# Side-chain requirements of a minibinder against a PilT domain protein

The target is a PilT protein domain protein from Chloroflexota, and the sequence used here may be a single domain of it. Its binding site is built from helices and loops, and combines a nonpolar patch with serines and positively charged side chains.

Target sequence: MRVVLDVNVFVSALISSRGAPRLIVDAWRDEAYALLLSAAILEEMARVLAYPRLAALHGMTAAEVADWLALVREESRIVEPTEQIDISADETDNRYLECAVAGGADYLVTGDKQHLLPLGAFRGIRIVSPATFAALLQIGPA

The starting design is a helical minibinder of 90 residues: SIEALREFLRTVGDDPGLKAKARKLLVLEIFDVYFELVDGPSEKEIYEFYDFLYERVDMEEVRRRVLSEDPEEVLREVVERFLEEKRRRQ

Predicted starting complex, target first:
Amino acid sequence: MRVVLDVNVFVSALISSRGAPRLIVDAWRDEAYALLLSAAILEEMARVLAYPRLAALHGMTAAEVADWLALVREESRIVEPTEQIDISADETDNRYLECAVAGGADYLVTGDKQHLLPLGAFRGIRIVSPATFAALLQIGPA
Amino acid sequence: SIEALREFLRTVGDDPGLKAKARKLLVLEIFDVYFELVDGPSEKEIYEFYDFLYERVDMEEVRRRVLSEDPEEVLREVVERFLEEKRRRQ
Repeated sequence: MRVVLDVNVFVSALISSRGAPRLIVDAWRDEAYALLLSAAILEEMARVLAYPRLAALHGMTAAEVADWLALVREESRIVEPTEQIDISADETDNRYLECAVAGGADYLVTGDKQHLLPLGAFRGIRIVSPATFAALLQIGPA
Repeated sequence: SIEALREFLRTVGDDPGLKAKARKLLVLEIFDVYFELVDGPSEKEIYEFYDFLYERVDMEEVRRRVLSEDPEEVLREVVERFLEEKRRRQ
């Protein structure tokens, strides 16, 4: 099973010791699914983790963030998208879709109720909330 | 854990460094409750709750209540107050 995660799933998992984001990231560490990443998503994650309020919450130094991102990169399936997708006014959404299409994702996990979740699916990629995906991980694929 | 936090909170006294650490740890425990109640918040939504905690919540009162009442209920009330106020604005 191949999955793209919204950057905010990782951010939330770094702040919280429980809840759906933490369960999802822990399941990835336990090899329950293959995480798909692109350079664009890694850059967004680095940028968001540097925001002062989020840094105050996760408590990592810049060096610790760099080490964590290197671990995430090493443990993920790196994808190099070649198709431009431009269906959302939010450019980050388009980067998630590009990675998901290029990597053959089964799921795109996001809290974006405005643009991504209303789609339900995109080219056979199921778009689900973190709570829905955490529930799927506990049951297993049908 | 909330139990480890409660033990630490009893020992803080008036030390400004320990007070700042206690505030941060309490904020993180409140965020644990927040992420159980809110599914997939954006960074903007996380900022709104962060600012609410630092601008609208008397964290010293929350600390005292965590020591004398059911801590899970105290933390949940903080989150539910935010969510209630947000709904009224919409």

At the outset, binder helix 2 lays L28, F31 and F35 against a surface that includes target I15 and L57, while its acidic D32 and E36 meet the target loop S16–R18. Binder D39, in the following loop, reaches target K113, S129 and A131. Helix 3 sets E43, I46, Y47, Y50 and D51 along the target stretch from Y51 to L57.

All structures and binding outcomes described here are computed predictions, unsupported by any affinity measurement. Each mutant is made from the running best, initially the starting design, and compared with it. Mutations always refer to the binder.

(1) The mutant I46->E with E72->D comes out far behind in the prediction. Binder I46 rests against target L54, whereas the glutamate hydrogen-bonds to target S12 instead. In helix 5, the shorter D72 loses the salt bridge to target R18, although binder E29 and D32 now pair with that arginine. A charge placed by the nonpolar patch is a plausible cause, but the two mutations are not separated.

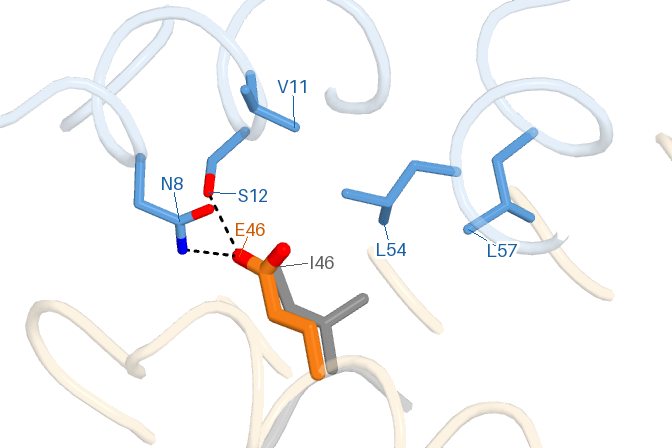
I46->E near target S12 and L54, with the old side chain in gray, the new one in orange and target residues in blue. The close-ups each come from a single predicted structure, whose polar contacts are dashed; only those that persist from model to model count as bonds in the text.

(2) Combining E36->D with Y47->F is predicted to be helpful. The shorter D36 keeps its salt bridge to target R18 without packing against it, and binder E72 loses its own bridge to R18. F47 lies against target Y51, R53 and L54 just as the tyrosine does, which suggests that the hydroxyl is dispensable. The contacts do not show which mutation brings the gain, and both pass into the new running best.

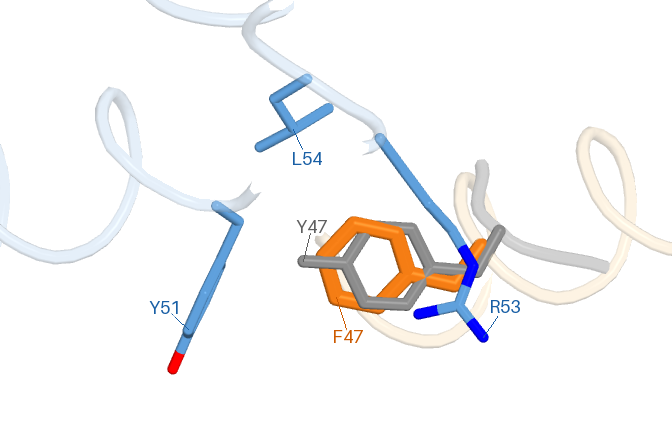
Y47->F beside target Y51, R53 and L54.

(3) With E43->Y, the design is expected to be a stronger binder. The glutamate in helix 3 sits near target E44, a like charge. Tyrosine removes that pairing, keeps the backbone hydrogen bond to target N8 and the contact with target Y51, and adds packing against target V48. Binder I46 also gains contact with target I15. Relief of repulsion and better nonpolar coverage probably both contribute, and this mutant becomes the running best.

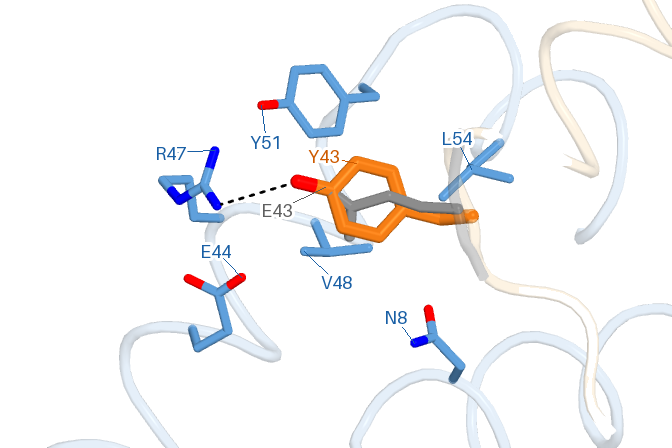
E43->Y among target N8, E44, V48 and Y51.

(4) The pair D32->Q and D51->E is inferior by the score. Neutral Q32 gives up the salt bridge and packing with target R18, while hydrogen-bonding to target I15, S16 and S17. E51 retains the salt bridge to target R53 but no longer packs against it. Binder F31 also loses target I15, and binder Y50 loses target A56. The added hydrogen bonds apparently fail to offset these losses, though neither mutation can be blamed alone.

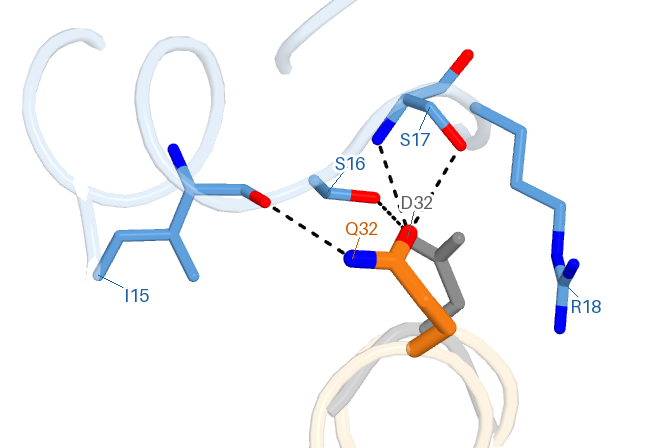
D32->Q beside target I15, S16, S17 and R18.

(5) Introducing D32->E and D39->E leaves the prediction about level. E39 reproduces the contacts of the aspartate with target K113, S129 and A131. E32 hydrogen-bonds to target S16 and S17 but loses the salt bridge to R18, and binder F31 and I46 lose contact with target I15. Longer acids thus seem tolerated together, and that salt bridge appears not to be essential. Neither mutation is carried forward.

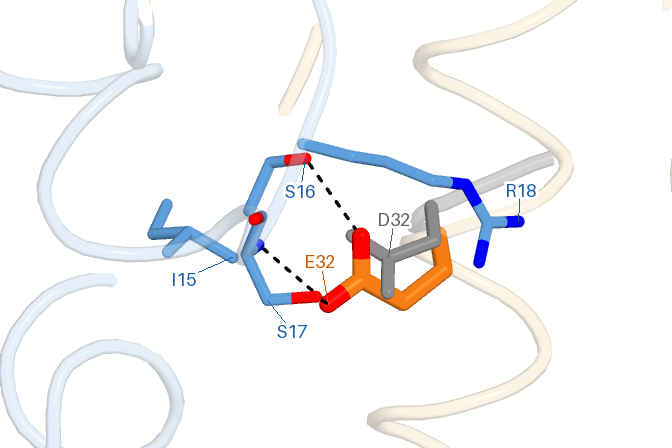
D32->E with target I15, S16, S17 and R18.

(6) Y34->L together with the reversion D36->E is predicted to be harmful. Position 34 has no lasting contact with the target as either residue, and both acids at 36 pair with target R18. Elsewhere, binder D32 shifts a hydrogen bond from target S17 to S16, and binder Y50 loses target A56. The result may reflect a preference for the shorter acid or a role for Y34 within the binder; the contacts do not decide.

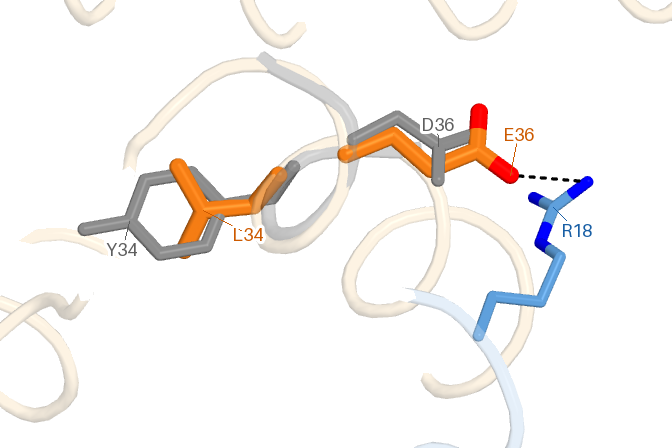
D36->E and Y34->L, shown with target R18.

(7) The mutation K24->I is predicted to be harmless, with no clear gain. The lysine in helix 2 only grazes target A56 and G59, and isoleucine makes no persistent contact. This position appears peripheral to the interface, and the running best keeps K24.

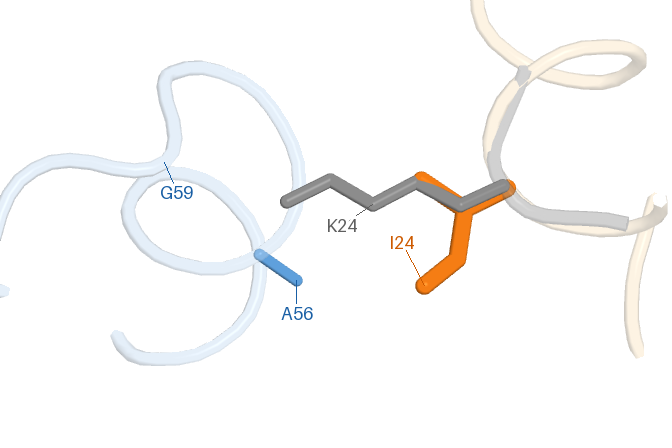
K24->I near target A56 and G59.

(8) A mutant carrying L28->Y and Y43->Q is expected to be a much weaker binder. Y28 still lies against target L57 and adds a hydrogen bond to its backbone. Q43 contacts target N8 and V48 but loses target Y51, and packing also lapses between binder I46 and target I15 and between binder D51 and target R53. Removal of the ring at 43 is a likely cause, although the larger residue at 28 may contribute.

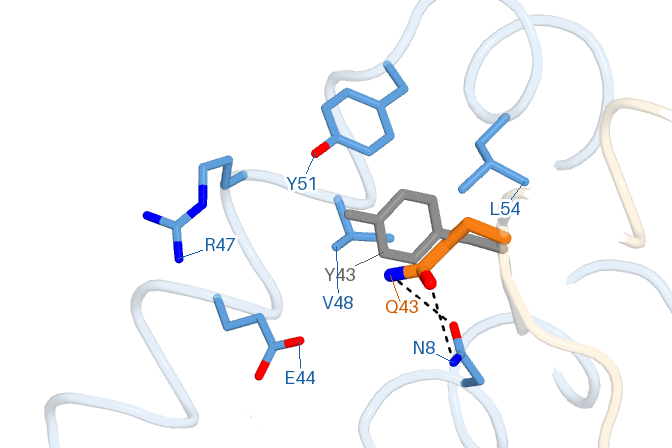
Y43->Q among target N8, V48 and Y51.

(9) I46->P is far inferior by the score. Isoleucine contacts target I15 in the running best, whereas the proline mutant cannot be placed on the target with confidence. Proline lacks the amide hydrogen needed for helical hydrogen bonding, so it probably distorts helix 3 and unsettles the interface residues around it.

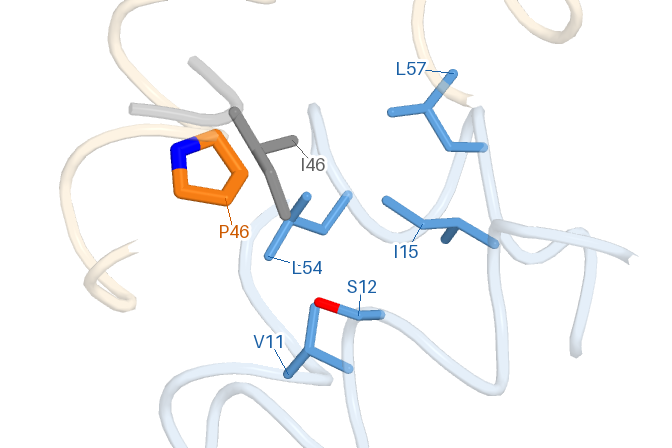
I46->P near target I15, L54 and L57.

(10) Together, V33->Y and Y43->F fall far behind in the prediction. Position 33 merely brushes target R18 before and after. F43 keeps target V48, loses Y51 and the backbone hydrogen bond to N8, and settles against target V7, N8, V11 and L54. Binder I46 and D51 lose their packing on target I15 and R53, respectively. The relocated ring may disturb helix 3, but this pair alone cannot apportion the loss.

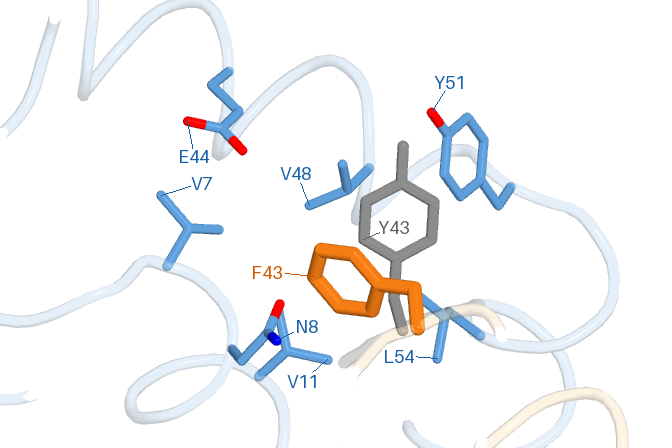
Y43->F among target V7, N8, V11, V48, Y51 and L54.

(11) F35->R is predicted to be very harmful. The phenylalanine in helix 2 covers target S12, I15 and S16. Arginine keeps the serines and reaches target P21, but abandons I15. A flexible, charged side chain is presumably a poor substitute for a ring over this nonpolar residue.

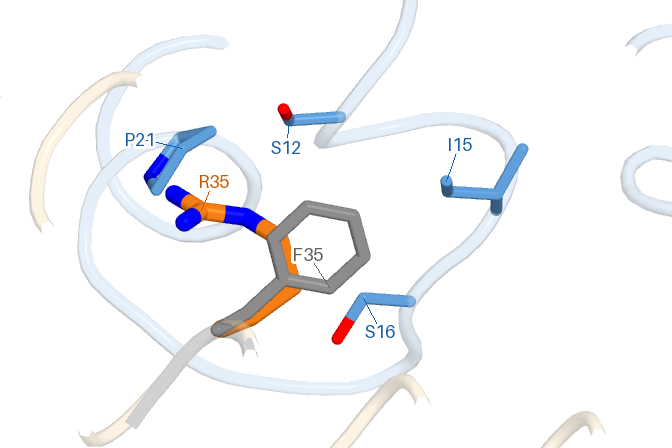
F35->R beside target S12, I15, S16 and P21.

(12) With P41->Y, a much weaker binder is expected. The loop proline makes only glancing contact with target N8 and S12, while tyrosine hydrogen-bonds to S12 and packs against S12 and target P21. These added contacts do not explain the loss. Proline may hold the loop in a useful shape, or the ring may be too bulky here.

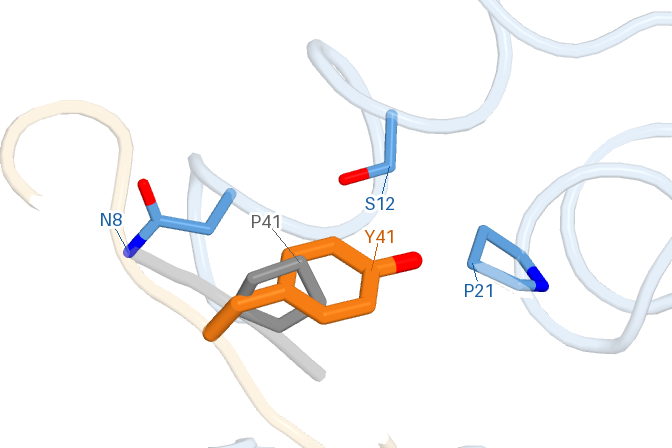
P41->Y near target N8, S12 and P21.

(13) The combination of L28->K and G40->R comes out far behind in the prediction. In the running best, L28 rests on target L57 and G40 lies just within reach of target G111 and P130. The mutant yields no reliable bound arrangement, so its contacts cannot be interpreted. Either a charge against the target leucine or a large side chain in the binder loop could be responsible.

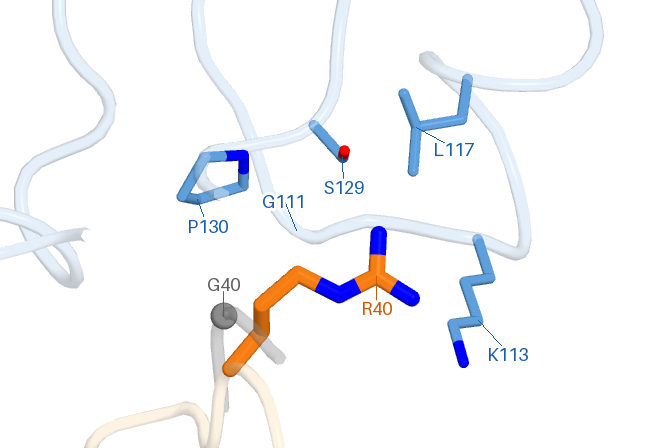
G40->R near target G111, K113 and P130.

(14) D39->N is inferior by the score. Asparagine preserves the hydrogen bonds to target S129 and the backbone of target A131, but the bond from its own backbone to target K113 disappears. Binder D32 also loses its hold on target S17. Since glutamate is tolerated at 39 in mutant 5, negative charge seems to matter more here than exact length.

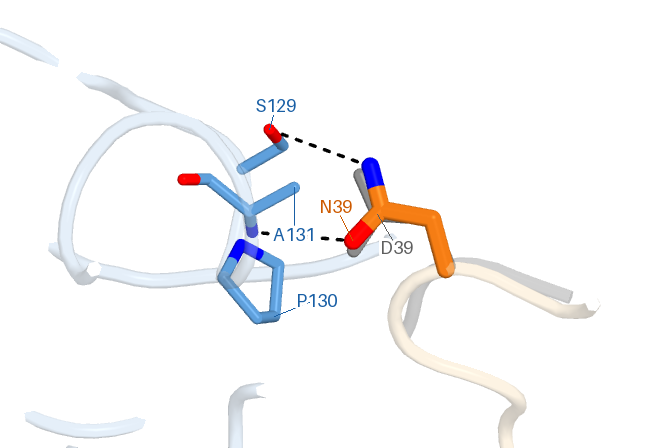
D39->N beside target S129, P130 and A131.

(15) The prediction marks G40->L as very harmful. Where glycine hardly meets the target, leucine presses against target N8, V9, P21, G111 and P130. Meanwhile, binder F31 loses target I15 and binder D32 loses its hydrogen bonds to target S17. Glycine probably permits a close approach or a backbone turn that larger residues cannot, a reading consistent with mutant 13.

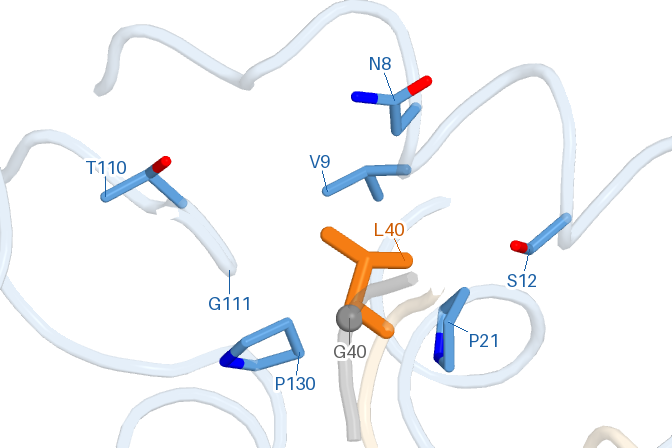
G40->L among target N8, V9, P21, G111 and P130.

(16) Y43->F alone is expected to give a weaker binder. As in mutant 10, the ring leaves target Y51 for V7, V11 and L54, and the backbone hydrogen bond to target N8 passes to binder P41. Binder F31 and I46 both lose target I15. The tyrosine hydroxyl has no identified hydrogen-bond partner, but may keep the ring out of this more nonpolar position. The larger loss in mutant 10 suggests that V33->Y carries a cost of its own, at least alongside F43.

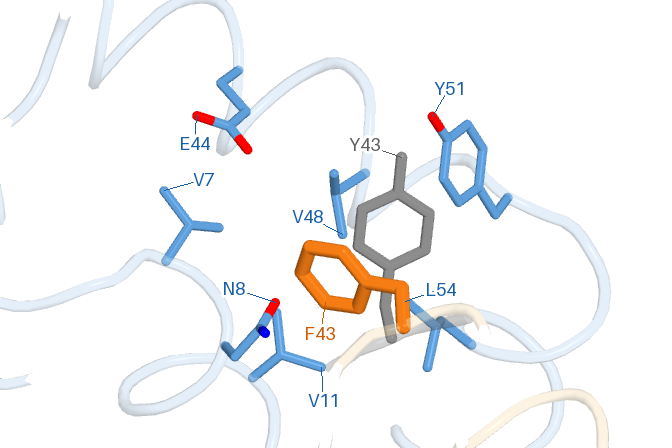
Y43->F with target V7, N8, V11, V48, Y51 and L54.

The best design overall is mutant 3, which carries E36->D, E43->Y and Y47->F. It comes out far ahead of the starting design in the prediction, and its interface is modelled with confidence.

Final sequence: SIEALREFLRTVGDDPGLKAKARKLLVLEIFDVYFDLVDGPSYKEIFEFYDFLYERVDMEEVRRRVLSEDPEEVLREVVERFLEEKRRRQ

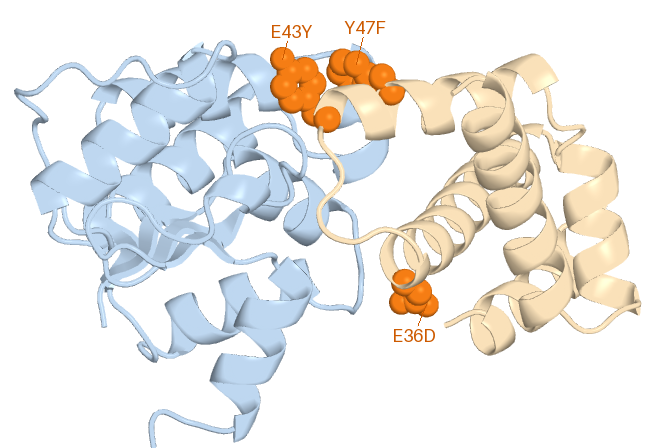
The final complex, with the target in pale blue, the binder in pale orange and the side chains that differ from the start as orange spheres.

For this target, the predictions favor a nonpolar binder face bordered by acids. Binder L28, F31, F35 and I46 cover target I15 and L57, while the rings of F47 and Y50 lie along target Y51 to L57. The clearest single preference is for tyrosine at binder position 43, against target V48 and Y51, where it outperforms both glutamate and phenylalanine. Among the acids, binder D32 and D36 face target R18, D51 pairs with target R53, and D39 engages target K113, S129 and A131. Glutamate appears acceptable at 32 and 39, and position 24 tolerates isoleucine.

The predictions also favor keeping glycine at 40 and proline at 41 in the binder loop, where bulky replacements fare badly even when they add contacts. They argue against an acid beside target E44, a neutral amide at binder position 39, arginine at 35 and proline at 46. Less certainly, because the evidence comes from paired mutations, they also discourage charges at binder positions 28 and 46.